# Side-chain chemistry in a minibinder interface

The target is a phosphate ABC transporter substrate-binding protein from Betaproteobacteria.

Target sequence: MNYIKAIAGLIAILAVTPSYALAEGYVVAHSSVRLGASDIKEVFVGNMQFAGSIKLVPVDNGAVQGDFLSKMLKMDPDRYANTWAKKSFREGLTPPPIKSGDAEVLDFVKRTPGAIGYVSRQAAGANVIVQY

Starting binder, the first template: SEELERLFEQQVAEVKKPADLILDFLDDVVEKLEKALKEAEKQPDSPERRKRIKKLKKQLEETQKKDDREVQKAFRKLARIKREYKRKLRRQ

Predicted complex (target, then binder):
């Protein structure tokens, strides 16, 4: 009876599970953007449309939005969505467009003056405002 | 057409005006509750403080839910008005 070998094989499979990666987040912006970490919430909830003379263009990352909302904004997704519905209804502001993931956010942010977004992986050459 | 656009703008205003009044009131309530919560949080920890904070947080959550419902109600009305306007534009 080889139950011990079967158990050992199962344990070996568990022992090769992927290493834990620390979940990190990075707020990234176009090189034209001059913002502090304390400004990030104000931008993403529609309270700040300009940094100096530069029109800000916030973008959401659909892959990691929940983590960003929780850690940086301290908001659940429903409250965030309703905040923007209210801003759109009362002030005519457009909510941030949602990009599918880190690559799309990085491409947009690098090419678009005033753009600000967030990504889940450290991005070489990106203008990082804050790590969260 | 210019007349169709004017009717659309009037219908939008008829939804926004009463909704803005309700939302202004709820915004004032939220502001007062947030201020009271901040003042309570400055107090030394005590059973009375924890009870007060819990009550204020519950009232704040209930007020925000009402605000959210009013926003959604207004949004549904506007969506209906926009669909009708687009439909009438396609018929011209």

All structures and changes in binding described here are computed, not measured.

## Facing the target's Lys86 and Phe89

Trial 1 mutates the binder with Lys16Glu, Asp67Ala, Val71Asp and Leu78Phe, presumably leaving it far inferior to the template in predicted binding. No reliable pose emerges, so only the old contacts can guide us. On the binder's first helix, Lys16 hydrogen-bonds to the backbone of the target's Phe89. On its second, Leu78 touches that ring, Asp67 forms a salt bridge with target Lys86, and Val71 rests against target Ala85 and Lys86. Deleting a salt bridge and putting a charge into a nonpolar contact could both be costly.

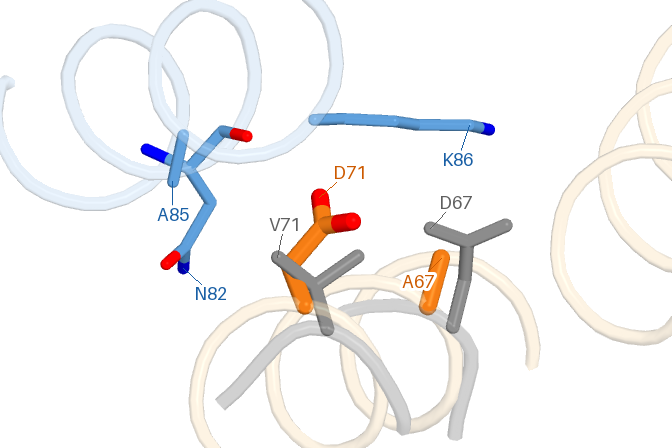
Val71Asp and Asp67Ala, overlaid on the earlier pose near target Asn82, Ala85 and Lys86, with old side chains gray, new ones orange and target residues blue. In every panel, a dashed line is a polar contact in that particular model; the text goes by what most predictions agree on, which may be fewer bonds.

Trial 2 combines Leu23Met, Val30Ile, Asp68Lys and Arg91Ala. The predicted verdict is a gain, and this becomes the template. Flexible Met23 keeps leucine's contacts with the target's Phe89 and Arg90 and also reaches Lys86. Position 68 trades contact with target Asn82 for a salt bridge to target Asp78, while the binder's Asp67 replaces its Gln72 in hydrogen-bonding to Asn82. Positions 30 and 91 make no lasting contact. The new interactions plausibly help, but no mutation is isolated.

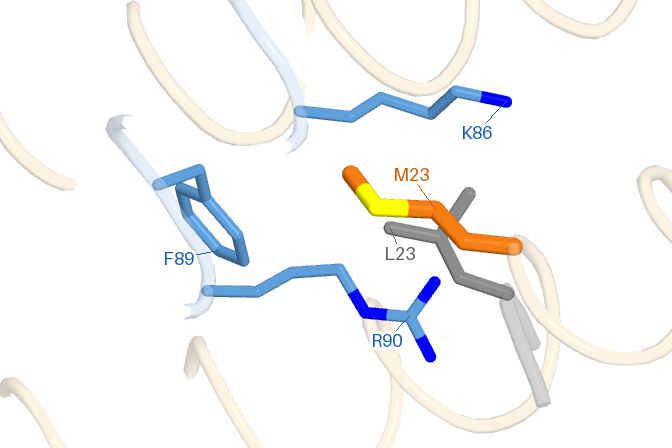
Leu23Met beside the target's Lys86, Phe89 and Arg90.

In trial 3, with Phe75Leu introduced on the second helix, predicted affinity rises, and the mutation is kept. Phenylalanine touches the target's Ala85 and Phe89, whereas leucine touches only Phe89. The binder's Val15 now also meets that ring, although Lys68 loses its salt bridge. Perhaps the smaller side chain lets both helices settle around Phe89.

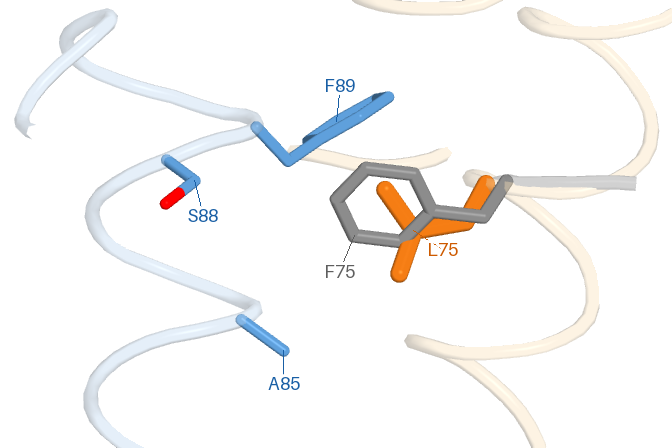
Phe75Leu near the target's Ala85, Ser88 and Phe89.

## Facing the target's Arg79, Lys86 and Arg90

In trial 4, Asp20Glu, Asp27Arg, Asp67Tyr and Val71Thr together seem to diminish predicted affinity sharply, and no convincing pose is found. The template's three aspartates form salt bridges with the target: Asp20 with Arg90, Asp67 with Lys86, and Asp27 with both. Arginine at 27 would face like charges, tyrosine cannot replace an acid's charge, and threonine makes Val71's contact more polar. Any of these could contribute.

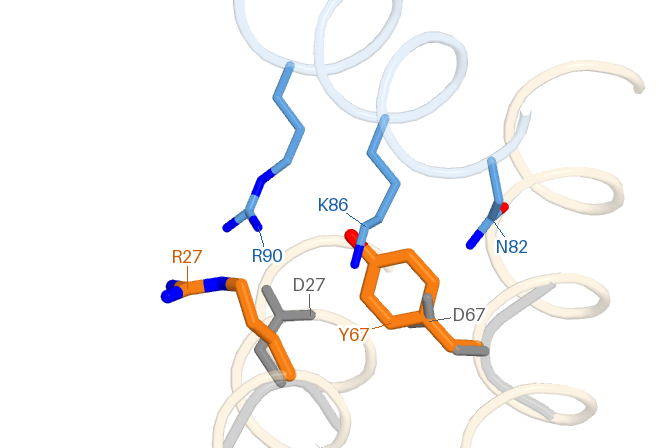
Asp67Tyr and Asp27Arg, overlaid on the earlier pose near the target's Asn82, Lys86 and Arg90.

Trial 5 alters the binder by Asp20Asn, Asp24Leu, Glu34Met and Gln64Ile. Its modelled grip loosens greatly. Salt bridges to the target's Arg90 give way to a hydrogen bond from Asn20 and a glancing touch from Leu24. Met34 lies against target Arg79 without glutamate's charge pairing, and Ile64 loses glutamine's faint contact with that arginine. Removing several acids from a positive surface is the likely problem.

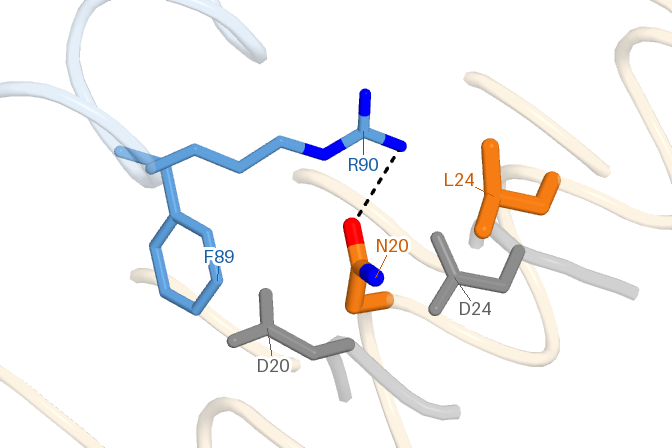
Asp20Asn and Asp24Leu near the target's Phe89 and Arg90.

Trial 6 makes Glu34Asp, which is expected to put the binder on par with the template in binding, and the template stays. The shorter acid still forms the salt bridge with the target's Arg79, so either length appears to serve.

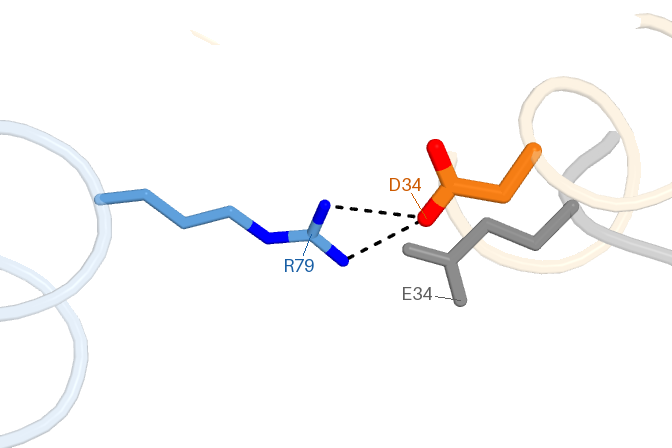
Glu34Asp opposite the target's Arg79.

Trial 7 tests Met23Ile, Asp27Gln, Glu34Trp and Gln64Trp. The computed verdict is a large loss, with no dependable pose. The acids that pair with the target's Arg79, Lys86 and Arg90 from positions 34 and 27 are gone. Branched isoleucine may not reproduce methionine's reach, and two tryptophans may crowd Arg79, but these effects cannot be separated.

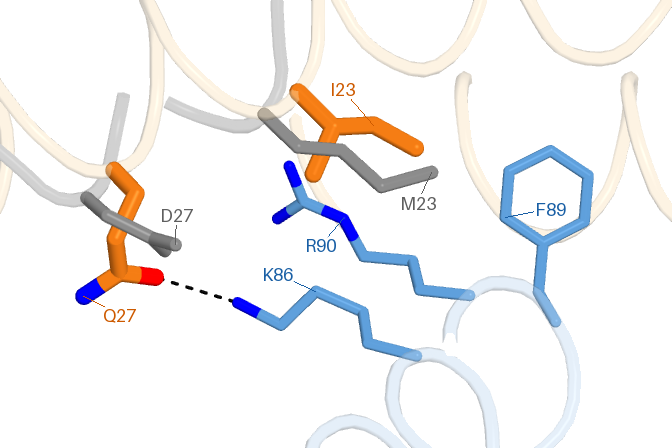
Met23Ile and Asp27Gln near the target's Lys86, Phe89 and Arg90.

In trial 8, with Asp20Asn alone, predicted affinity holds steady and the template is retained. Hydrogen bonds to the target's Arg90, including a backbone bond, replace the salt bridge, while the binder's Met23 slips off target Lys86. The charge at 20 looks dispensable, perhaps because the binder's Asp24 and Asp27 also serve Arg90. This points to the other mutations, or the combination, as the trouble in trial 5.

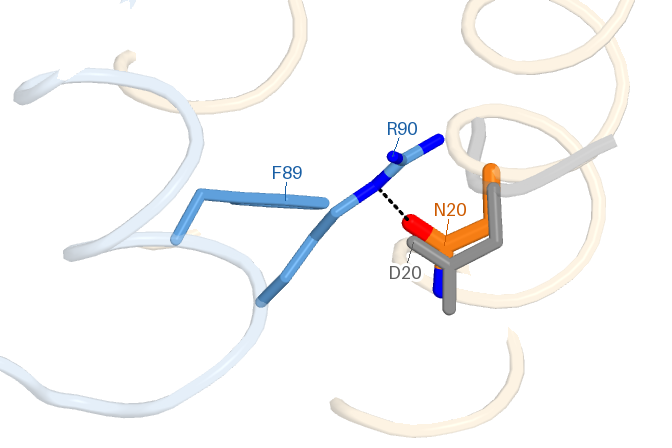
Asp20Asn beside the target's Phe89 and Arg90.

In trial 9, Gln64Leu seems to enhance predicted affinity, and it joins the template. Glutamine only grazes the target's Arg79, while leucine packs against it, and the binder's Lys68 regains its salt bridge with target Asp78. Arginine has a hydrocarbon stem, which can suit a nonpolar neighbour. Shape may matter too, since isoleucine made no stable contact here in trial 5.

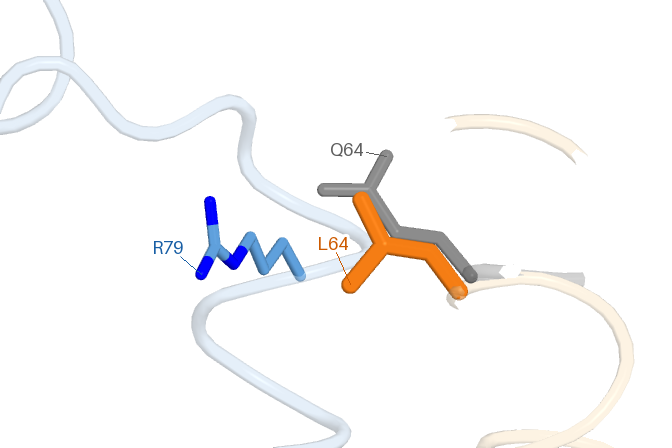
Gln64Leu beside the target's Arg79.

Trial 10 changes the binder by Ala19Trp, Asp20Ser, Gln72Asp and Ala74Leu. Its predicted hold becomes much weaker. Trp19 extends alanine's contact with the target's Phe89 to Lys86 and Arg90, and Leu74 still touches Phe89. However, the binder's Val15 and Met23 lose that ring, and Met23 also loses Arg90. Ser20 scarcely reaches Arg90, and Asp72 gives up light contacts with target Asn82 and Ala85. The added bulk may be displacing well-fitted neighbours.

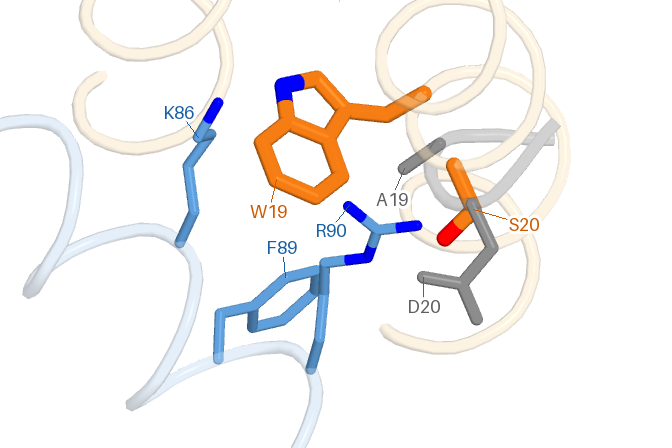
Ala19Trp and Asp20Ser near the target's Lys86, Phe89 and Arg90.

Trial 11 makes Glu34Lys, presumably rendering the binder inferior to the template in predicted binding. The salt bridge with the target's Arg79 disappears, and lysine finds no stable partner. Read alongside trial 6, this suggests that charge matters more than length at position 34.

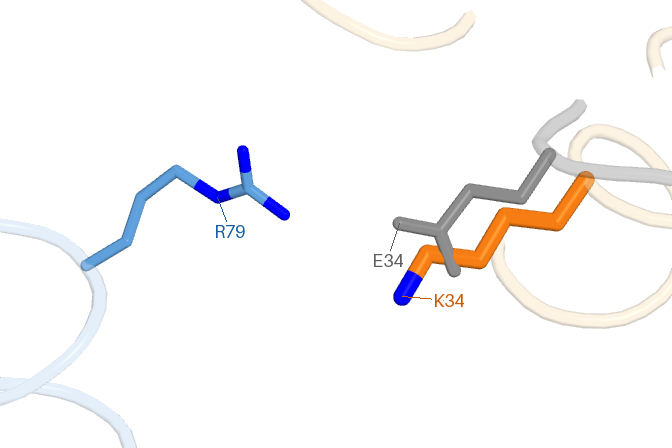
Glu34Lys opposite the target's Arg79.

Trial 12 applies Asp20Asn to the template that now carries Leu64. The predicted verdict is neutral, and the mutation is not adopted. Once more a hydrogen bond to the target's Arg90 appears to be an adequate substitute for the salt bridge.

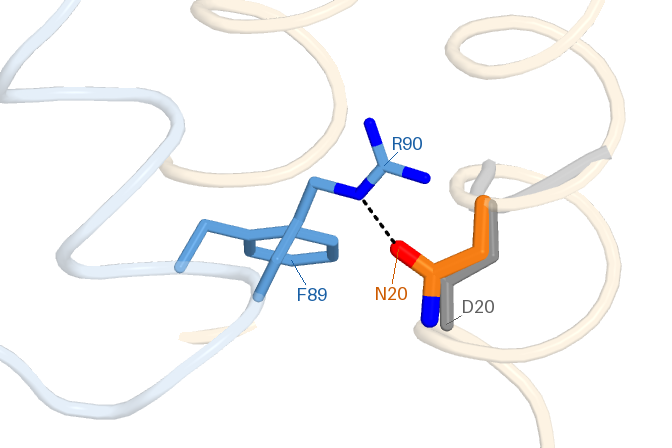
Asp20Asn near the target's Phe89 and Arg90.

## Along the target helix from Asp78 to Arg90

In trial 13, with Glu34Ala, Leu64Gln, Asp67Gln and Lys68Ile introduced, computed affinity falls steeply. Ala34 loses the target's Arg79, though Gln64 touches both it and Asp78. Gln67 keeps the hydrogen bond to target Asn82 but meets Lys86 without a salt bridge. Ile68 rests on target Ala81 and Asn82, leaving Asp78 without its lysine partner and close to the binder's like-charged Glu61. Farther away, the binder's Val15 contact and Lys16 hydrogen bond with target Phe89 vanish. Nonpolar contact apparently cannot make up for the lost charge pairs.

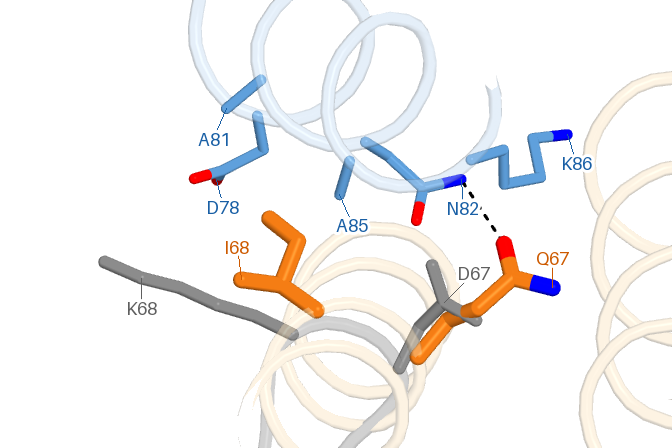
Lys68Ile and Asp67Gln near the target's Asp78, Ala81, Asn82, Ala85 and Lys86, with the old binder overlaid on the new pose.

In trial 14, Asp20Asn, Phe25Pro, Glu34Asp and Lys77Ala together seem to improve predicted affinity, and all enter the template. Asn20 hydrogen-bonds to the target's Arg90 in place of the salt bridge, and Asp34 stays paired with target Arg79. Both mutations were neutral alone, and positions 25 and 77 make no lasting target contact. The binder's Leu75 gains target Ala85 while its Met23 loses Arg90. These contacts do not explain the gain, and since proline usually disrupts helices, it offers no general recipe.

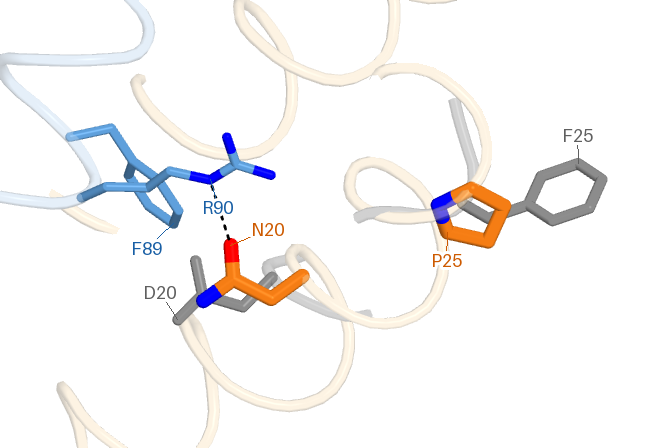
Asp20Asn and Phe25Pro, with the target's Phe89 and Arg90.

Trial 15 modifies the binder by Lys16Arg, Asp24Gln, Leu64Thr and Asp67Asn. Its expected grip slackens markedly, and no trustworthy pose is obtained. The amides give up salt bridges to the target's Arg90 and Lys86, and threonine offers Arg79 less nonpolar surface than leucine. Arginine keeps Lys16's charge but may not reproduce its hydrogen bonds to the backbone of target Phe89 and Arg90. The tolerance for an amide at 20 may not extend to the other acids.

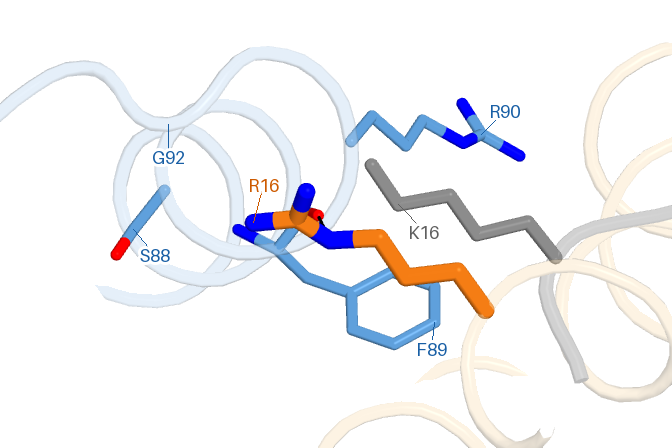
Lys16Arg near the target's Ser88, Phe89, Arg90 and Gly92.

Trial 16 makes Val15Glu, Lys16Gln, Asp67Glu and Leu78Asn, which are predicted to leave binding far inferior to the template's. Glu15 only brushes the target's Phe89, while Asn78 still touches it. Gln16 keeps the backbone hydrogen bond to Phe89 but not to Arg90. Glu67 preserves its pairings with target Asn82 and Lys86, yet the binder's Met23 loses Lys86 and its Lys68 loses target Asp78. Surrounding an aromatic ring with polar groups probably accounts for part of the loss.

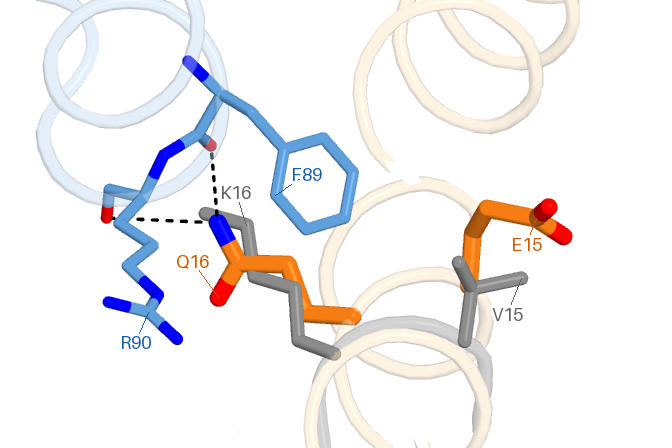
Lys16Gln and Val15Glu beside the target's Phe89 and Arg90.

## The whole interface

The best design comes from trial 14 and retains the mutations of trials 2, 3 and 9. It is predicted to bind far better than the starting binder, with a confidently modelled interface.

Final binder: SEELERLFEQQVAEVKKPANLIMDPLDDVIEKLDKALKEAEKQPDSPERRKRIKKLKKQLEETLKKDKREVQKALRALARIKREYKRKLRAQ

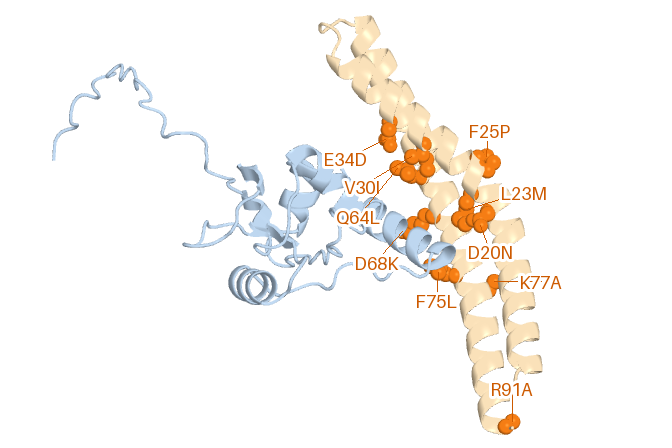
The final complex, with the target pale blue, the binder pale orange and side chains that differ from the start as orange spheres.

Around the target's Phe89, the predictions favor a snug nonpolar lining of binder Val15, Ala19, Met23, Ala74, Leu75 and Leu78, with Lys16 bonding to the target backbone and Val71 covering target Ala85 and Lys86. They favor acids at binder positions 24, 27 and 67 opposite target Arg90 and Lys86, while position 20 accepts aspartate or asparagine. Target Arg79 is best met by either acid at 34 and leucine at 64, and target Asp78 by lysine at 68.

The predictions disfavor a positive charge at 34. On the less direct evidence of combined mutations, they also disfavor removing several salt bridges at once and placing bulky or polar side chains in the lining around Phe89.